Q: The target is UPF0225 protein XA26_19270 from Actinomycetota.

Target sequence: MTDHPCPCGTGLPYDECCGPLHSGARQAATAVALMRSRFSAFALGDVDYLLTSWHPDSRPSELSLDEDIVWRRLQIVDAEAGGEESTDGVVEFRAQYVHDGKRHILHERSRFERVKGRWRYLDGQIYE

Starting minibinder: QRLVFRQFRVRYIDKDGNRRYVAYELAYEAGENGQTPLEAIRDKVIALEKSGATIESIELETGDFAEKKELEALQ

In silico complex, binder last:
């Protein structure tokens, strides 16, 4: 990959943003940081990170991503709790993807919980 | 008529008798001239069955944290 900016849109290079989370060198400090790391993983096709960062109560055995989608941009719309001292949190976001050359928006409100000190994705509600 | 993005959760018994759970994230055309959810997931389910799986359930995220919509079985 010749693209250096992190897909999650912080403006930082990948290696200074989500990369350390994907490699396991660092853990997400907040629910928002986990959400950004998962968006970057979707954009890069990193299924292993997505499964590992999934809450064990809701984690599937395997994940199949839609190969016809290109994830382009993440906007965090709101966050409820999910701070460094929190044990749960909710992140509302809008994610732009491209399909057949046209841009679309996924708008979701996702729940996160700490499991043994680590933030994990629990589930989400997609807005119509 | 409109493109939607949905997660399908398929629970099945594999050829070795182990209970498995796969998530498929799919974009598909919905609405009057589009696909139903079952039509959108059909090829994935057929592939699982050809691998020896027995499908237990297919669920679609409906946007409600506490509720998931179970789709009719493809039988």
């Amino acid at each position: 990959m010749t693209d250096h900016p992190c897909p999650c849109g912080t403006g930082l290079p990948y290696d200074e943003c989500c990369g350390p989370l994907h490699s396991g060198a660092r853990q997400a400090a907040t629910a928002v940081a986990l959400m950004r790391s998962r968006f970057s993983a979707f954009a890069l096709g990193d299924v292993d990170y997505l499964l590992t960062s999934w809450h064990p109560d809701s984690r599937p055995s395997e994940l199949s991503l839609d190969e016809d989608i290109v994830w382009r941009r993440l906007q965090i719309v709101d966050a409820e709790a999910g701070g460094e001292e929190s044990t749960d949190g909710v992140v509302e976001f809008r994610a732009q993807y491209v399909h057949d050359g046209k841009r679309h928006i996924l708008h979701e409100r996702s729940r996160f919980e700490r499991v043994k000190g680590r933030w994990r994705y629990l589930d989400g509600q997609i807005y119509e | 008529q409109r493109l939607v993005f949905r997660q399908f959760r398929v629970r099945y018994i594999d050829k070795d008798g182990n209970r498995r759970y796969v998530a498929y994230e799919l974009a598909y055309e919905a609405g009057e001239n589009g696909q139903t959810p079952l039509e959108a997931i059909r090829d994935k389910v057929i592939a699982l069955e050809k691998s020896g799986a027995t499908i237990e359930s297919i669920e679609l995220e409906t946007g409600d944290f506490a509720e998931k919509k179970e789709l009719e079985a493809l039988q």

A: All structures and binding effects described here are computed predictions, not laboratory measurements.

Q: The first round changes binder alanine 23 to glutamate. Ala23, in the second strand, rests against target Pro60 and forms backbone hydrogen bonds with Glu62 and Ser64. Is the variant worth synthesizing for tighter binding?

A: No, it is predicted to bind worse than the start, which remains the working design. The variant cannot be placed reliably on the target, so its contacts are unknown. A longer, charged side chain may fit poorly where the backbones pair.

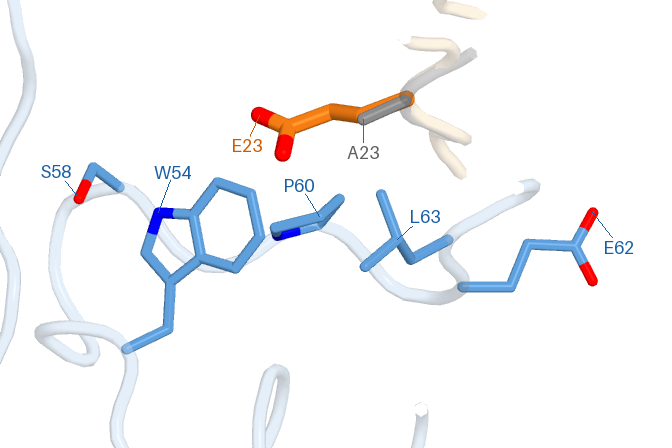
Alanine 23 to glutamate, overlaid on the earlier pose, with the old side chain gray, the new one orange, and target residues including Trp54, Pro60 and Leu63 blue. These views use one predicted model apiece and draw its polar contacts as dashes; the text follows the consensus of the predictions, so the two can differ.

Q: Binder Asp64, in a loop, only grazes target Gln125. Is binding impaired by changing aspartate 64 to leucine?

A: No, predicted binding is preserved. Leu64 finds no lasting partner, so its hydrophobic side chain probably has nothing to bury against. The substitution is not kept.

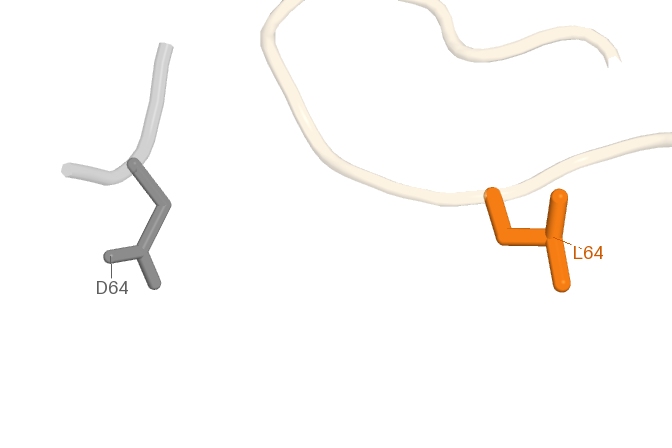
Aspartate 64 to leucine, with the old binder overlaid on the new pose and no target residue near enough to show.

Q: Binder Ala27, in the second strand, touches target Ile69 and hydrogen-bonds through its backbone to Asp66. Should I expect alanine 27 to glutamate to leave binding intact, or change it?

A: Expect a change for the worse, so Ala27 stays. No trustworthy bound arrangement emerges, though repulsion from the acidic target Asp66 is a plausible cause.

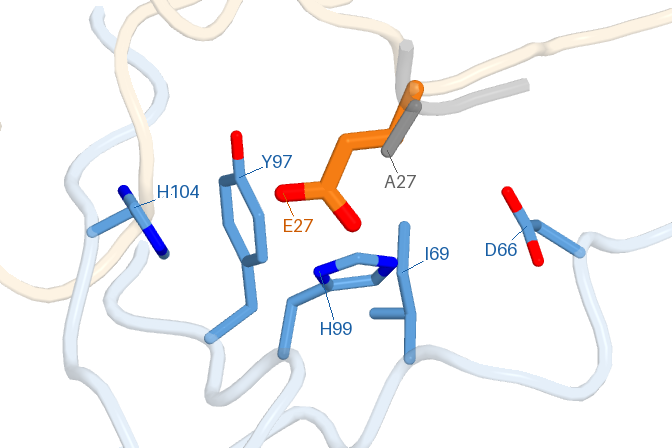
Alanine 27 to glutamate, overlaid on the earlier pose near target Asp66, Ile69 and His99.

Q: On the same strand, binder Val22 lies against target Glu62. Is valine 22 to tyrosine worth making?

A: No, the prediction is weaker binding, and Val22 stays. The variant's position is too uncertain to read contacts from. Compact valine may suit this spot better than a bulky ring.

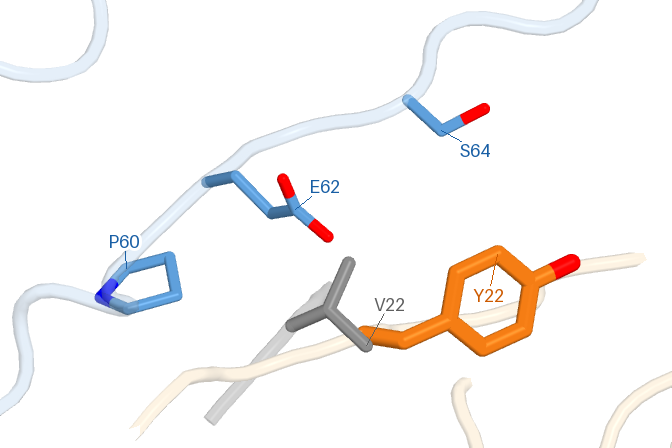
Valine 22 to tyrosine, overlaid on the earlier pose beside target Pro60, Glu62 and Ser64.

Q: Binder Gln7, in the first strand, leans on target Trp54. Does glutamine 7 to valine impair binding?

A: No, modelled binding is about the same. Val7 makes no consistent target contact, suggesting that the glutamine's touch on Trp54 contributes little. The working design keeps Gln7.

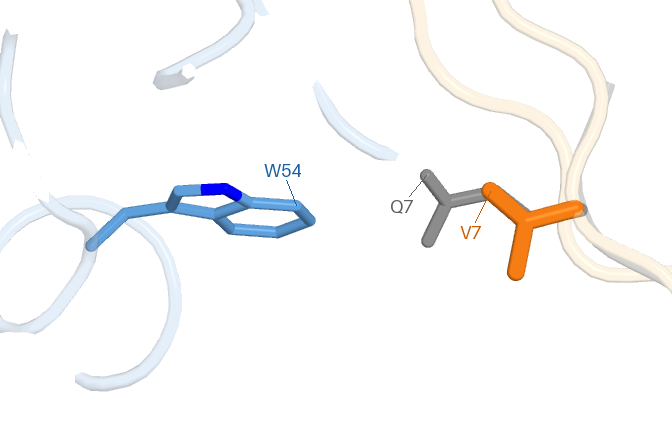
Glutamine 7 to valine, with target Trp54.

Q: Binder Phe65, in the second helix, sits against target Arg109 and Gln125. Does phenylalanine 65 to glutamate leave binding intact, or change it?

A: It changes predicted binding for the better, and Glu65 enters the working design. The glutamate has no stable target contact, so contacts do not explain the gain. A water-friendly side chain may simply suit this position.

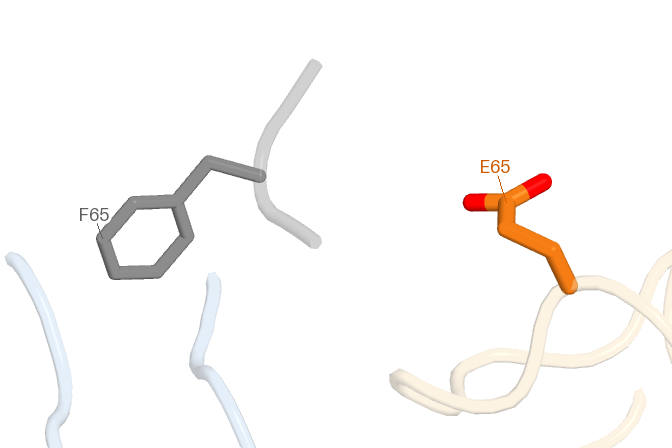
Phenylalanine 65 to glutamate, with the old binder overlaid on the new pose and no target residue within drawing range.

Q: Binder Glu61, in a loop, brushes target Asp123 and Gly124. Is glutamate 61 to isoleucine worth synthesizing?

A: Probably not; computed binding looks unchanged. Ile61 holds no steady contact with the target, and the faint contacts it gives up seem to matter little here. Glu61 stays.

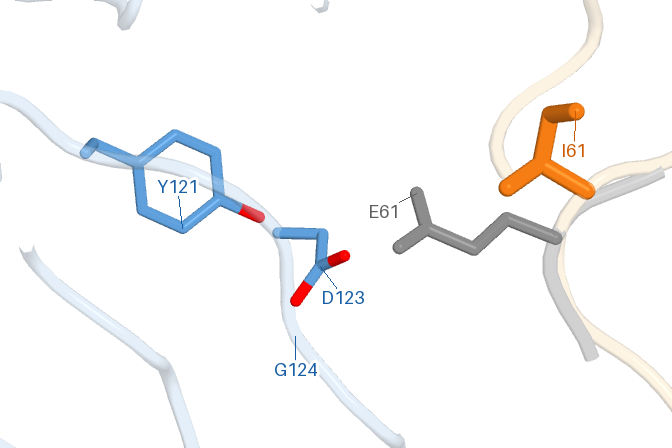
Glutamate 61 to isoleucine, with target Tyr121, Asp123 and Gly124.

Q: Binder Tyr21, in the second strand, lies against target Arg59 and Pro60, while its backbone hydrogen-bonds with Ser61 and Glu62. Is binding impaired by tyrosine 21 to serine?

A: Not at all; predicted binding is greatly enhanced, and Ser21 joins Glu65 in the working design. Serine keeps the backbone bonds and adds a hydrogen bond from its hydroxyl to the backbone of target Ser61. Binder Arg9 now bonds to the backbone of target Ser58 and rests on Pro60, while binder Arg20 meets target Ser61. Removing the ring probably lets these neighbors settle against the target loop.

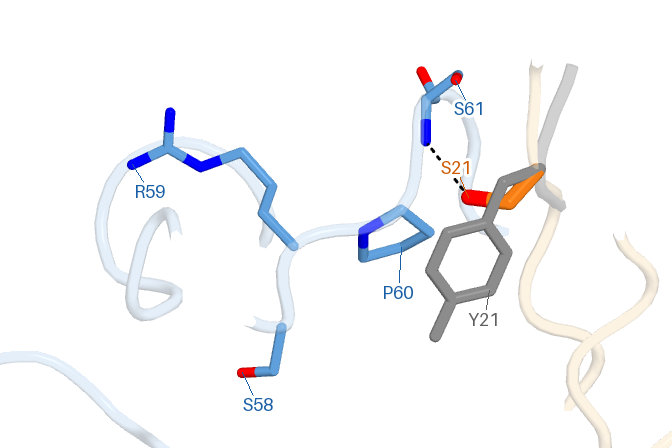
Tyrosine 21 to serine, with target Ser58, Arg59, Pro60 and Ser61.

Q: In this working design, binder Glu61 just skims target Gly124. Should I expect glutamate 61 to isoleucine to leave binding intact this time?

A: Expect a large change for the worse, so Glu61 stays. Ile61 still skims Gly124, but binder Arg9 loses its packing against target Pro60, and binder Ala27 loses target Ile69. The local contacts do not explain this. A substitution that looks neutral in one design can be costly in a close relative.

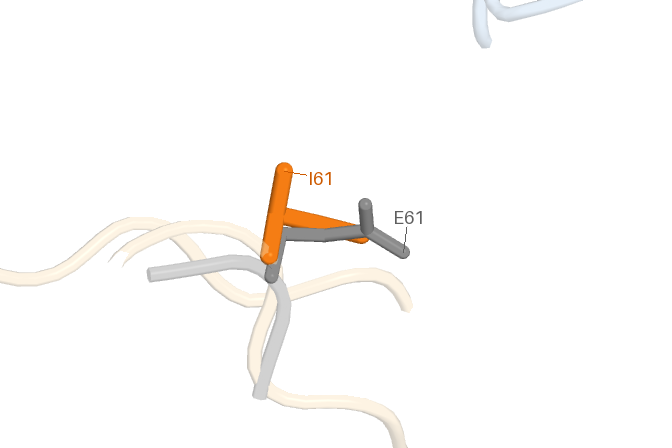
Glutamate 61 to isoleucine, with no target residue close enough to appear.

Q: Binder Ala23 still touches target Pro60 and pairs with the backbone of Glu62 and Ser64. Is alanine 23 to arginine worth making for tighter binding?

A: No, it is predicted to bind far worse and is dropped. Arg23 keeps those contacts and also reaches target Trp54 and Leu63, but binder Gln7 and Arg9 lose their packing against target Trp54 and Pro60, respectively. Since glutamate also fares poorly here, the likely problem is size rather than the sign of the charge.

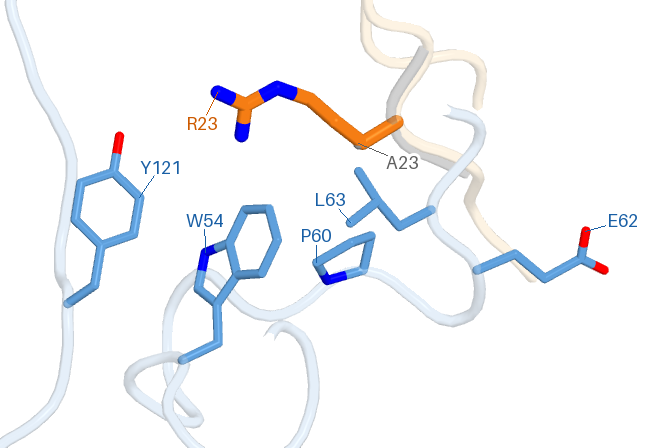
Alanine 23 to arginine, with target residues including Trp54, Pro60 and Leu63.

Q: Binder Asp64 now has no regular partner on the target. Does aspartate 64 to threonine impair binding?

A: No, it is preserved in the prediction. Thr64 touches target Glu128, while binder Ala27 loses target Ile69, perhaps an even trade. The working design keeps Asp64.

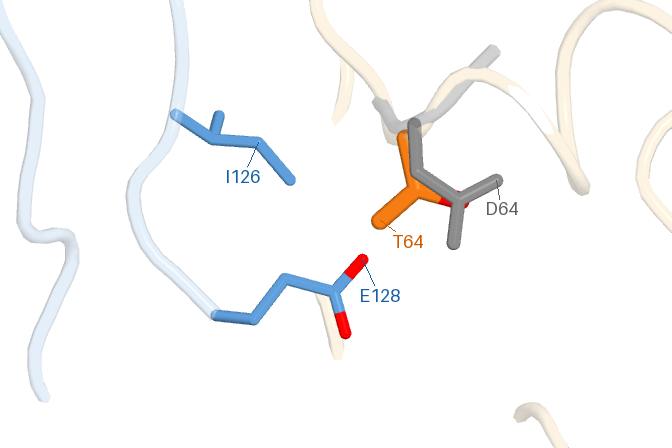
Aspartate 64 to threonine, with target Ile126 and Glu128.

Q: Binder Arg9, in the first strand, hydrogen-bonds to the backbone of target Ser58 and lies against Pro60. Will arginine 9 to proline leave binding intact, or change it?

A: It changes modelled binding much for the worse, so Arg9 stays. Pro9 makes no lasting target contact, and binder Thr62 loses target Ile126, although binder Ser21 gains contact with target Pro60. Besides removing the arginine's interactions, proline lacks a backbone amide hydrogen and may distort the strand.

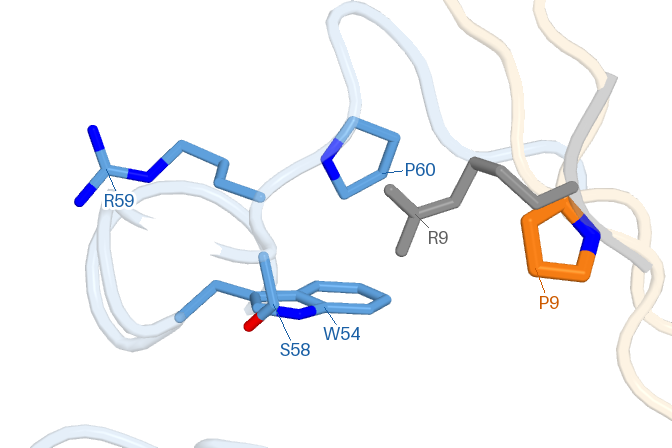
Arginine 9 to proline, with target Trp54, Ser58, Arg59 and Pro60.

Q: Binder Leu3, in the first strand, nestles against target Tyr97, His99 and His104. Is leucine 3 to lysine worth synthesizing?

A: No, expected binding is far weaker, and Leu3 stays. Lys3 touches both histidines and hydrogen-bonds to His99, but no longer contacts Tyr97. The new bond probably cannot repay the cost of replacing hydrophobic packing with a charge among these rings.

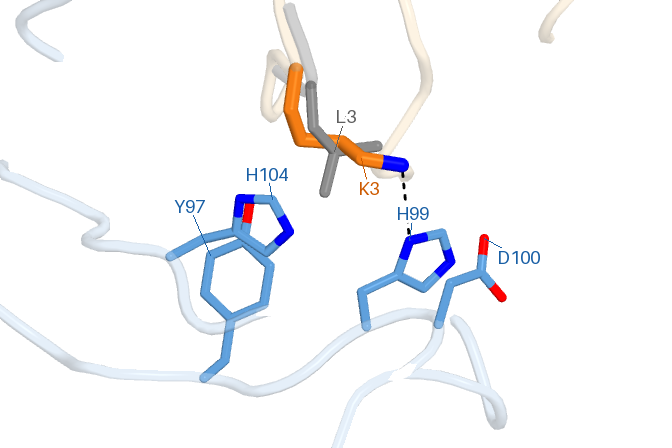
Leucine 3 to lysine, with target Tyr97, His99, Asp100 and His104.

Q: Binder Glu25, in the second strand, presses on target Phe42 and Leu63 and forms backbone hydrogen bonds with Ser64 and Asp66. Is binding impaired by glutamate 25 to alanine?

A: Not at all; it is predicted to improve, and Ala25 is carried forward. Alanine keeps the backbone bonds but gives up the side-chain contacts. Binder Arg6 gains contact with target Ile126, and binder Leu26 with target Asp66. Meanwhile, binder Ser21 loses its side-chain bond to target Ser61, and binder Ala27 loses target Ile69. The benefit may come from taking a negative charge off a hydrophobic patch.

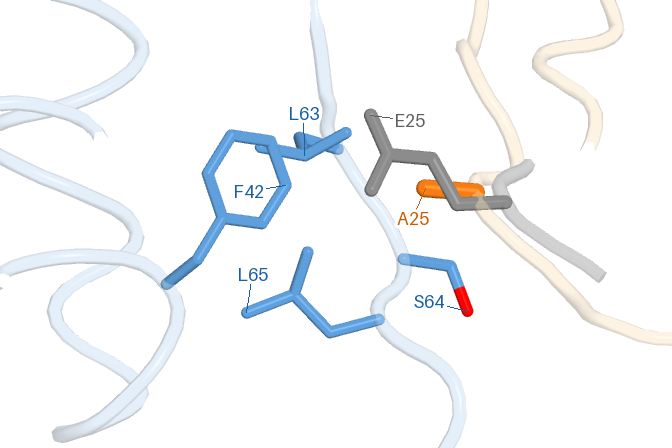
Glutamate 25 to alanine, with target Phe42, Leu63, Ser64 and Leu65.

Q: With Ala25 in place, binder Ala23 retains its contacts with target Pro60, Glu62 and Ser64. Should I expect alanine 23 to arginine to leave binding intact now, or change it?

A: Expect a change much for the worse, so Ala23 stays. The binder shifts, and Arg23 now pairs with the backbone of target Leu65, hydrogen-bonds to the backbone of Gly45 and touches Glu67. Binder Arg6, Gln7 and Arg20 lose target Ile126, Trp54 and Ser61, respectively. Again, a long side chain seems hard to accommodate in the original pairing.

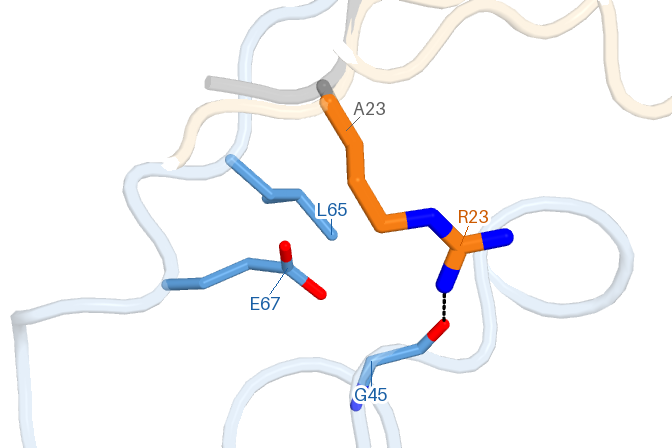
Alanine 23 to arginine, with the old binder overlaid on the new pose near target Gly45, Leu65 and Glu67.

Q: Binder Tyr24, in the second strand, rests on target Ser64. Is tyrosine 24 to alanine worth making?

A: No, it is predicted to bind far worse and is not kept. Ala24 hardly reaches Ser64, and the binder moves. Binder Arg6 loses its salt bridge to target Glu128, while binder Arg9 and Leu26 lose their packing against target Pro60 and Asp66. The ring may brace the strand in a position that supports those other contacts.

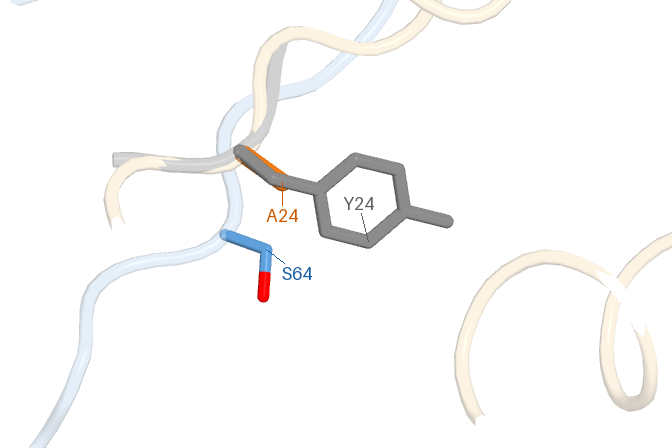
Tyrosine 24 to alanine, with target Ser64.

Q: Which design comes out best overall?

A: The one combining tyrosine 21 to serine, glutamate 25 to alanine and phenylalanine 65 to glutamate. It is predicted to bind far better than the start, with a confidently modelled interface.

Final sequence: QRLVFRQFRVRYIDKDGNRRSVAYALAYEAGENGQTPLEAIRDKVIALEKSGATIESIELETGDEAEKKELEALQ

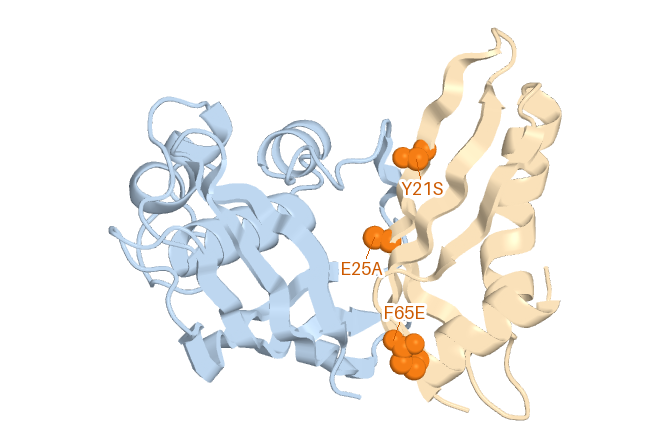
The whole final complex, with the target pale blue, the binder pale orange and side chains that differ from the start as orange spheres.

Q: What does this target want from a binder?

A: The predictions favor a strand whose backbone pairs with target Ser61, Glu62, Ser64 and Asp66, with small side chains at the pairing positions: binder Ser21, Ala23 and Ala25. Between them, they prefer compact Val22 to tyrosine but large Tyr24 to alanine, so trimming does not help everywhere.

On the binder's first strand, they favor hydrophobic Leu3 against target Tyr97, His99 and His104, and the long, hydrogen-bonding Arg9 at target Ser58 and Pro60. Binder Phe5 sits against target Ile69, Trp71, Tyr97 and Leu106, and binder Arg6 forms a salt bridge with target Glu128, though no round tests either.

At the binder's periphery, the predictions prefer glutamate to phenylalanine at 65, tolerate the substitutions tried at 7 and 64, and favor keeping Glu61 once Ser21 is present. They disfavor long side chains at 23, glutamate at 25 or 27, lysine at 3 and proline at 9.